The target was a phosphoribulokinase/uridine kinase domain-containing protein from Rhodobacterales.

Target sequence: MSDRILAGLALRAEAGDPEASRLLAQRLAGNPLMRALFGADADRLADHLQGFNALLPVYRAAMADLGLPEPQDAYLFDLILPLTRFFRQRIPAGRAPYLIGLAGGPGAGKTTLSRLLSCCLQAMIAPAPRCLSLSIDDFYRPKEERLRRGFKWRTLPGTHDTERMADVLAALDRPGTGTLTVPRYDLGRDVPRADEVVSGKPDICIFDGAMVGSPLPGYDRLARRLDFLIFLDLPTPLLKRWRFERERKLRAASDGTVGFPEEVMQAFWDEALGPSIANWVAPNAARADLVLSIDAGRRVTAVRQPQLCPTGTHV

Starting binder: MMSIDEFKEYLKYFLDKIKNNKGMSKEYKKQFKNQLKYQAKELKEKYGDIGLSEEEQDFLDSDDF

Predicted structure:
């Protein structure tokens, strides 16, 4: 369904058109994420429709800020809004920060999902929560240090400053309202950026990265601290395609001064990124609260809940 | 710098994961091994004997995987 058709159906359904309401209710009933998150209530259109029409302007503005020109209203209706509604119900008032982990292979769209989910949570929750986005990639050791340690490439376990990660996690849990300082990293130039000073304690933190949820020493502190872990499960060929497309965009936007040439990117994939998916990333799906199978159209095709008891009576 | 206990857990995990992984290239395994050698060197400089098993020491001393 095209984005113009979907938004039009949503307006018609809100205005009481029974055919638009029937079509959208059928879409919800067929949505595996809605079934996983809401069970018997998955086809209740009224709340979902109200959320969609209310969030659509904020969502579209966030998409434009990310430079994403694609027709993406279905992504809101089918994925971002279900997650937004779920976390609104789940995040306790007054307990902060609530940490959501986003894991998955390179190119999975973790950062995009993190930004869109943050924007939608801030718009849906009153009073608006303070949201902080972190990436495990913000914690890379500088290139010179990685080379001295014997690494040719980023992405491998050990390339991150996990001691700094532990310090940031401890600061998030420290009582009071003081500032928080977090690292940032320029992935394209492969150098640290200036640290970010965050005013006040966040209510919600979304922490993304391939190693989020990992039990490896150093990474395991983050895994234990997460309140909820989402794993984005994409076929490896699709991850490769999207990761290479991102690199080509970096090169085009910088006239070739940032980003790897194709032959270097292929070596990086063969020697590091590809093997890391199989060895260090994919096994963490079993640790996630929610595993989303996502196709080339960015549609959720299947949902697994590895940590949920099938009868719902055990944890 | 990792603690000795954290290093030993990390080393054990990599031995279980790297040594037996037929889908992992020699160059990929070498990067992990070099990191482990670096960490062992730093810990030994600070603490002296860090209590590595014979298997662990053989892995760190070997050039092959």
């Amino acid at each position: 369904m095209s984005d113009r058709i979907l938004a039009g159906l949503a307006l018609r359904a809100e205005a009481g058109d029974p055919e638009a309401s029937r079509l959208l209710a059928q879409r919800l009933a067929g949505n595996p994420l809605m079934r996983a998150l809401f069970g018997a209530d998955a086809d209740r259109l009224a709340d979902h429709l109200q959320g969609f029409n209310a969030l659509l302007p904020v969502y579209r503005a966030a998409m434009a800020d990310l430079g994403l020109p694609e027709p993406q209203d279905a992504y809101l209706f089918d994925l971002i809004l279900p997650l937004t509604r779920f976390f609104r119900q789940r995040i306790p008032a007054g307990r902060a920060p609530y940490l959501i982990g986003l894991a998955g292979g390179p190119g999975a769209g973790k950062t995009t999902l993190s930004r869109l989910l943050s924007c939608c949570l801030q718009a849906m929750i009153a009073p608006a929560p303070r949201c902080l986005s972190l990436s495990i990639d913000d914690f890379y050791r500088p290139k010179e240090e990685r080379l001295r340690r014997g690494f040719k490439w980023r992405t491998l376990p050990g390339t991150h400053d996990t001691e700094r990660m532990a310090d940031v996690l401890a600061a998030l849990d420290r009582p009071g309202t003081g500032t928080l300082t977090v690292p940032r990293y320029d992935l394209g130039r492969d150098v640290p950026r200036a640290d970010e000073v965050v005013s006040g304690k966040p209510d919600i933190c979304i922490f993304d990265g391939a190693m989020v949820g990992s039990p490896l020493p150093g990474y395991d502190r983050l895994a234990r601290r997460l309140d909820f872990l989402i794993f984005l499960d994409l076929p490896t060929p699709l991850l490769k395609r999207w990761r290479f497309e991102r690199e080509r965009k970096l090169r085009a936007a910088s006239d070739g001064t940032v980003g790897f040439p194709e032959e270097v990117m292929q070596a990086f994939w063969d020697e590091a990124l590809g093997p890391s998916i199989a060895n260090w990333v994919a096994p963490n799906a079993a640790r996630a609260d929610l595993v989303l199978s996502i196709d080339a159209g960015r549609r959720v095709t299947a949902v697994r809940q590895p940590q949920l008891c099938p009868t719902g009576t055990h944890v | 710098m990792m603690s000795i206990d954290e290093f030993k857990e990390y080393l054990k995990y990599f031995l279980d994961k790297i040594k037996n992984n037929k889908g992992m290239s020699k160059e990929y395994k070498k990067q992990f091994k070099n990191q482990l050698k670096y960490q062992a060197k730093e810990l030994k400089e600070k603490y002296g004997d860090i209590g590595l098993s014979e298997e662990e020491q053989d892995f760190l001393d070997s050039d092959d995987f």

All structures and binding outcomes here were predicted by computation, and none was measured.

## Mutant 1: Q35H

We began in the binder's second helix, where Q35 rested against the target's F151. Histidine there brought a large predicted gain and gave us our working design. H35 kept F151, added R149 and G158, and made a backbone-to-backbone hydrogen bond with R149. A compact, flat ring probably suited this spot between target segments.

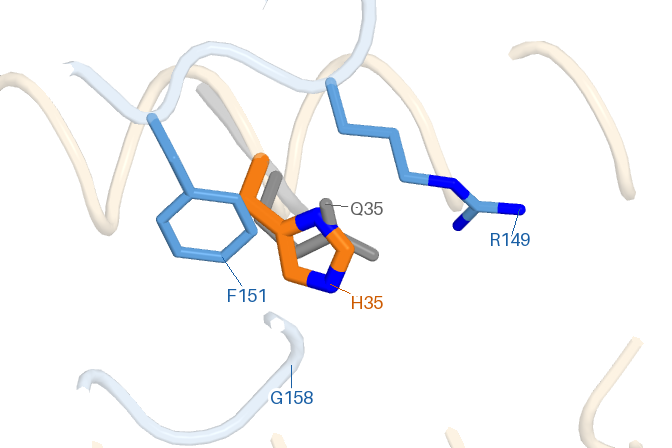
Q35H beside the target's R149, F151 and G158, with the old side chain gray, the new one orange and target residues blue. Only one of the repeated predictions is pictured each time, with dashes for its possible hydrogen bonds; the discussion ignores those that don't recur across predictions.

## Mutant 2: M2A/G23N/Y28F/Q31M

The binder's loop residues M2 and G23 only grazed the target. In helix 2, however, Y28 hydrogen-bonded to the target's S276 and W280, and Q31 to the backbone of K152 and W153. Together, the substitutions caused a large predicted loss. No reliable bound arrangement emerged. Removing the polar groups at 28 and 31 was a plausible cause, though blame could not be apportioned.

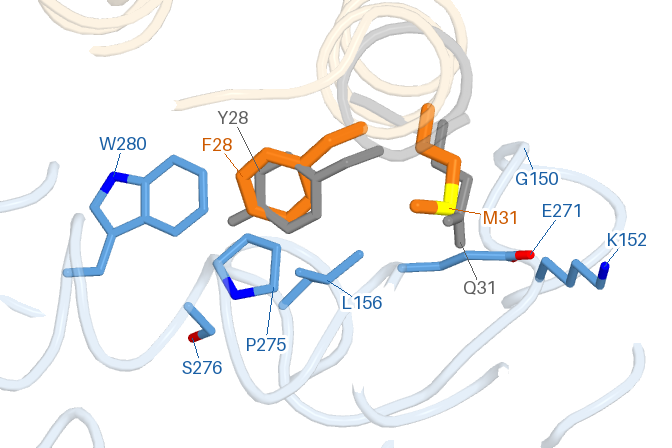
Y28F and Q31M near target residues including K152, L156, S276 and W280.

## Mutant 3: E27D/Q31I/Y38D/Q39Y

These substitutions all lay in helix 2. E27 sat near the target's like-charged E271, Q31 held its backbone bonds, Y38 lay against R148 and R149, and Q39 brushed R149. The combination was predicted to diminish binding sharply. Again the model could not place the binder with confidence, perhaps because isoleucine could not replace Q31's bonds, nor aspartate Y38's broad ring.

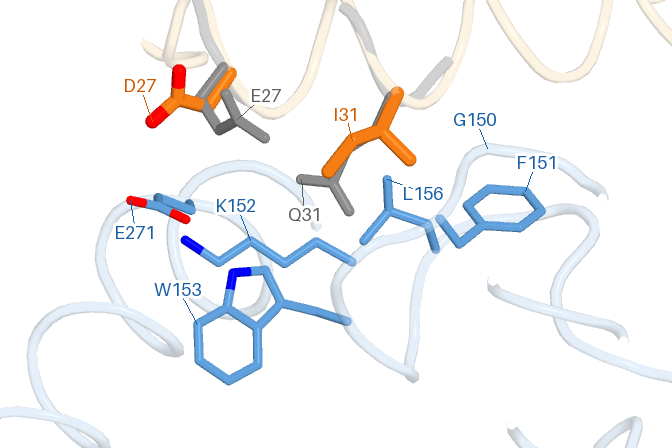
Q31I and E27D laid onto the earlier design's pose, near the target's K152, W153 and E271.

## Mutant 4: H35W

Next we returned to H35, nestled against the target's R149, F151 and G158. With tryptophan, the predicted loss was large, so histidine stayed. W35 still met F151 and G158 but lost R149, while the binder's Y10 and K17 lost hydrogen bonds elsewhere. The bigger ring may have nudged the binder out of position.

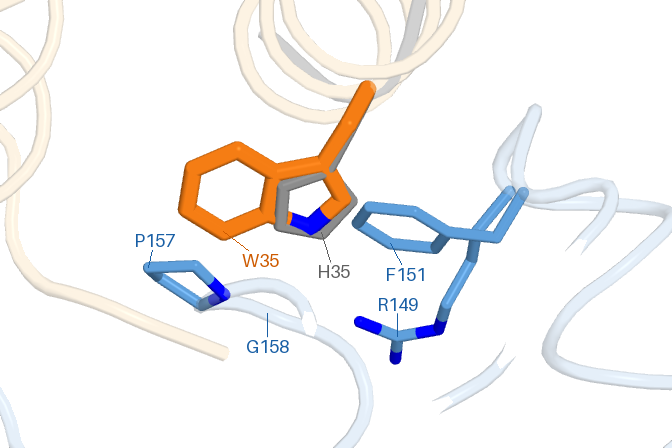
H35W with the target's R149, F151, P157 and G158.

## Mutant 5: M2E

Near the binder's amino terminus, M2 lightly touched the target's E163 and P217. Glutamate left predicted binding essentially unchanged, and we kept methionine. E2 only skimmed E163, so this position was probably too peripheral for the charge to matter much.

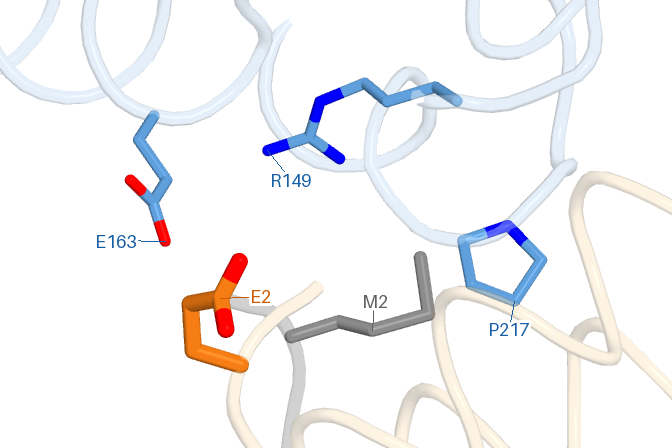
M2E near the target's R149, E163 and P217.

## Mutant 6: Y13M

In helix 1, Y13 leaned on the target's L216 and W280. Methionine was predicted to boost binding, and it entered the working design. M13 retained those partners and reached P215 as well. A flexible, nonpolar chain may have followed this hydrophobic surface better than a rigid ring.

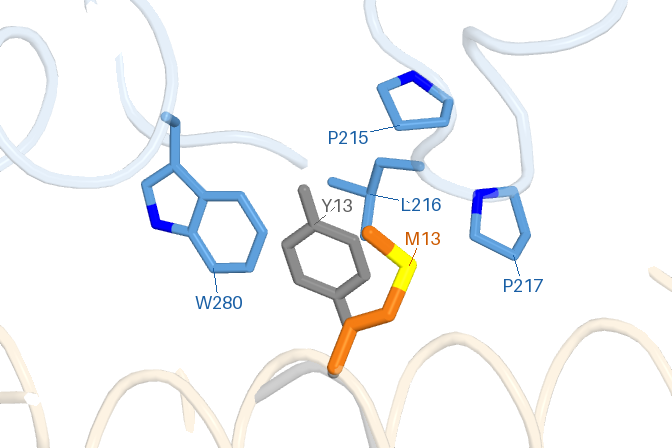
Y13M against the target's P215, L216, P217 and W280.

## Mutant 7: Q31M

Here Q31M came alone. The glutamine had touched the target's F151, K152 and L156 while hydrogen-bonding to the backbone of K152, W153 and E271. The result was a predicted loss. Methionine filled much the same space but made none of those bonds, which suggested that the amide mattered beyond its bulk.

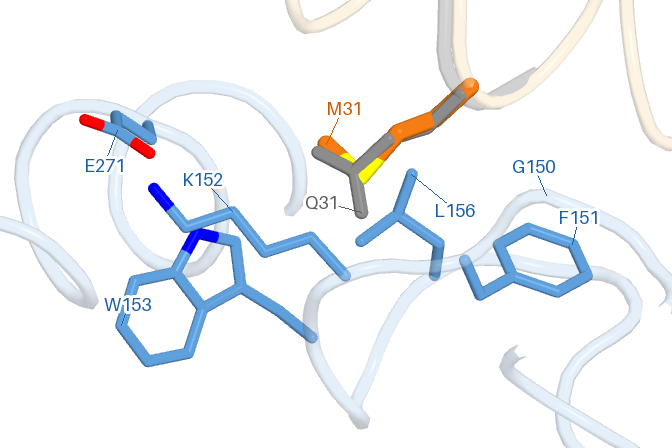
Q31M among target residues including F151, K152, W153 and E271.

## Mutant 8: G23L

G23, in the loop between the binder's helices, just grazed the target's P275. Leucine was predicted to diminish binding greatly. It made little contact itself, while the neighboring K22 lost its backbone bond to the target's N279. Glycine allows backbone angles that other residues resist, and this turn may have needed them.

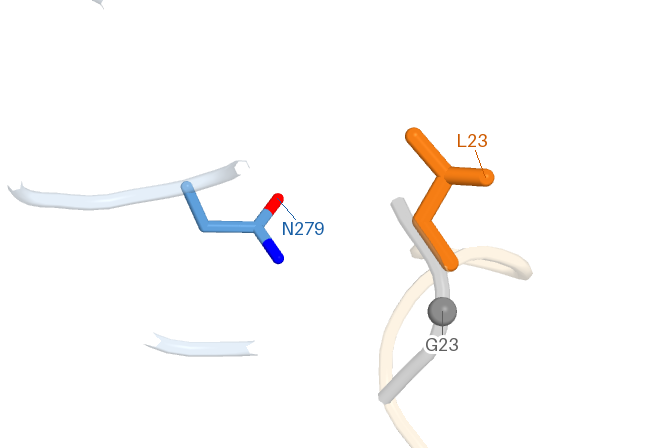
G23L beside the target's N279.

## Mutant 9: K17D

K17, in helix 1, lay along the target's N279 and W280 and hydrogen-bonded to the N279 backbone. A large predicted loss followed its replacement with aspartate. D17 scarcely reached W280, and the bond was gone. Aspartate presumably lacked both the length to cover that ring and a donor for the backbone carbonyl.

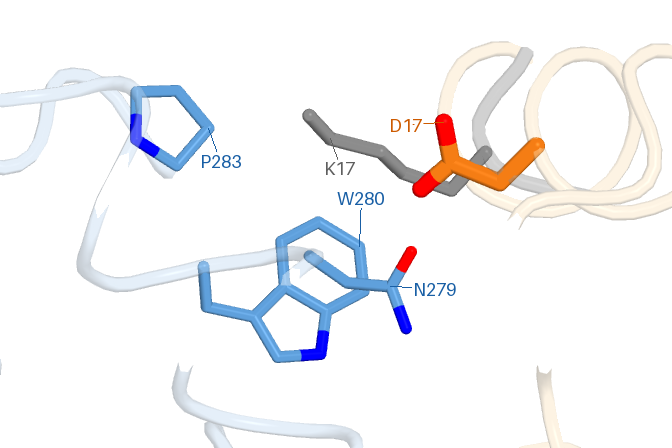
K17D with the target's N279, W280 and P283.

## Mutant 10: Y28H

The binder's Y28 sat among the target's L156, E271, A272, P275 and S276, hydrogen-bonding to S276 and W280. Histidine gave a predicted loss, so tyrosine remained. H28 kept most of the packing and the W280 bond, but traded the S276 bond for one to the E271 backbone. Tyrosine's longer reach probably fitted the site better.

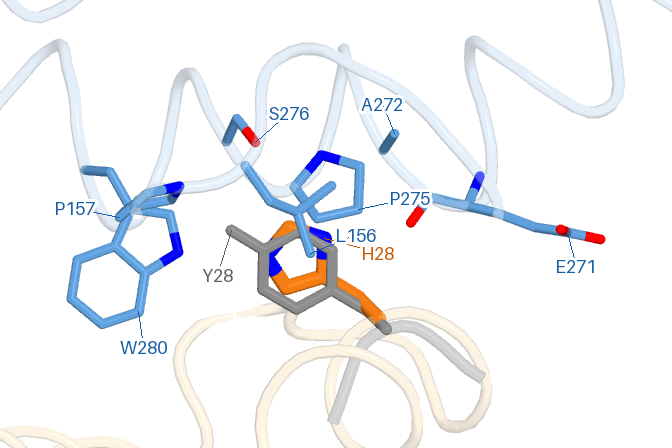
Y28H among target residues including L156, E271, S276 and W280.

## Mutant 11: K22G

Back in the binder's loop, K22 touched the target's A278 and bonded to N279 through its backbone. Glycine made no appreciable difference to predicted binding and was not carried forward. G22 had no lasting target contact, so K22's interactions were apparently dispensable.

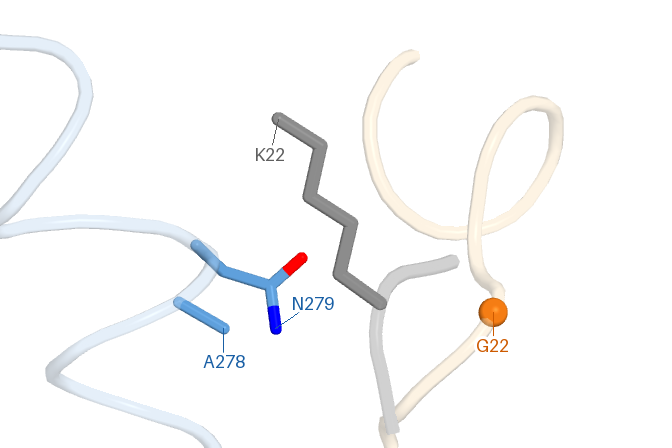
K22G near the target's A278 and N279.

## Mutant 12: S25T

Further along that loop, S25 brushed the target's D270 and E271. Threonine produced a predicted gain and joined the working design. Its contacts were just as faint, so they did not explain the result.

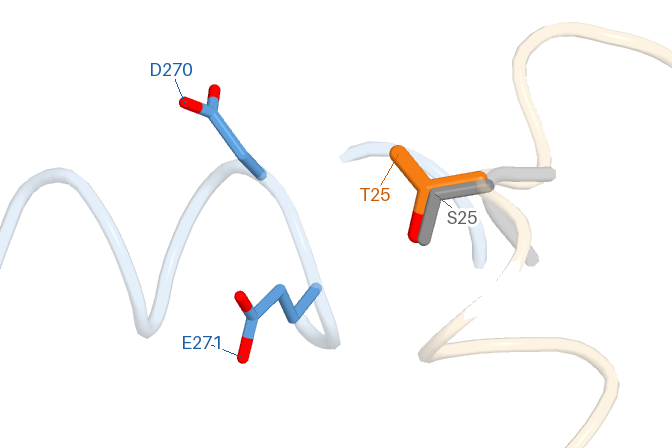
S25T next to the target's D270 and E271.

## Mutant 13: Y10M/M24L/E27D/E42D

Y10, in helix 1, rested on the target's L216 and P217 and bonded to the backbone of P157 and G158. M24 touched N279, E27 lay against E271, and E42 skimmed R149. This set was predicted to diminish binding substantially. M10 kept its packing but lost the bonds, L24 still met N279, D27 remained near E271's negative charge, and D42 lost contact. Losing the ring at 10 may have hurt, but no substitution was isolated.

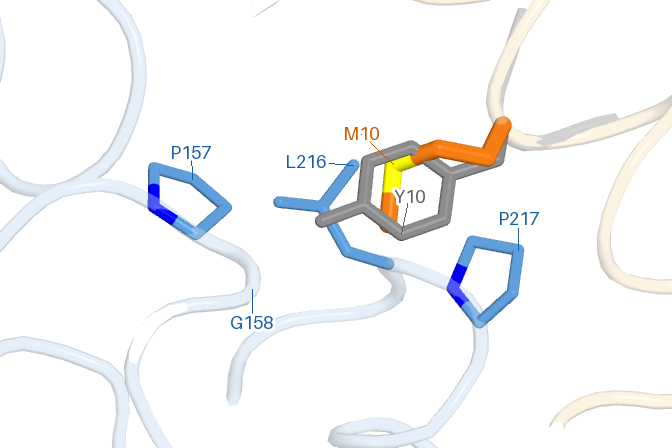
Y10M with the target's P157, G158, L216 and P217.

## Mutant 14: Y10F/F14Y/E27S/N34D

Y10 and E27 started from those same contacts, while F14 in helix 1 grazed the target's W280 and N34 in helix 2 rested on G150. The outcome was a predicted gain, and all four substitutions were kept. F10 gave up the backbone bonds but packed against P157, L216 and P217, so the hydroxyl seemed unnecessary here. Y14 settled onto W280, S27 hydrogen-bonded to E271, and D34 made only faint contact. Better packing and relief of charge repulsion could both have helped, though none of the substitutions could take sole credit.

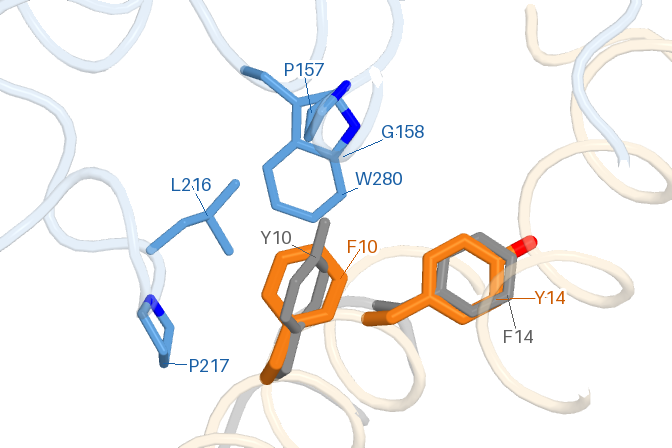
Y10F and F14Y with the target's P157, G158, L216, P217 and W280.

## What the predictions favored

The best design overall was Y10F/Y13M/F14Y/S25T/E27S/N34D/Q35H, with a confidently modelled interface and a large predicted gain over the start.

Final binder: MMSIDEFKEFLKMYLDKIKNNKGMTKSYKKQFKDHLKYQAKELKEKYGDIGLSEEEQDFLDSDDF

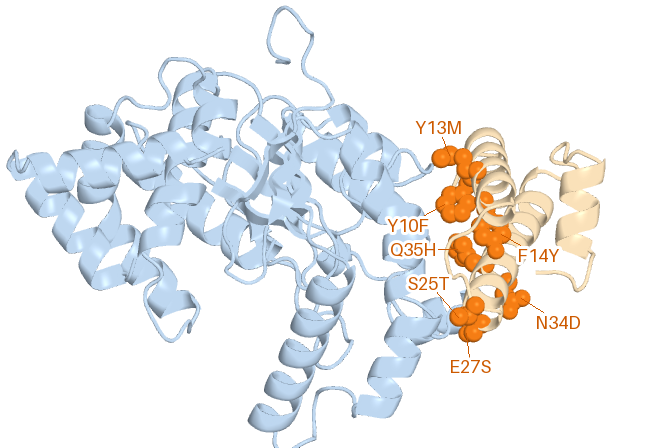
The final complex, with the target pale blue, the binder pale orange and side chains that differ from the start as orange spheres.

On binder helix 1, the predictions favored a largely nonpolar face toward the target's P157, P215 to P217 and W280. Methionine suited position 13, and the long K17 reached the N279 backbone. Aromatic rings at 10 and 14 were supported only within combined substitutions.

On helix 2, they favored side chains that both packed and hydrogen-bonded: tyrosine at 28 for the target's S276 and W280, and glutamine at 31 for the backbone around K152. Histidine fitted position 35, between R149, F151 and G158. Y38 covered R148 and R149, and a neutral S27 faced E271, though neither was tested alone. The binder's loop did best with glycine at 23 and threonine at 25, while positions 2 and 22 tolerated the substitutions tried.

The choices to avoid, by these predictions, were a short acid at 17, leucine in the turn at 23, a shorter ring at 28, a nonpolar side chain at 31 and an oversized ring at 35.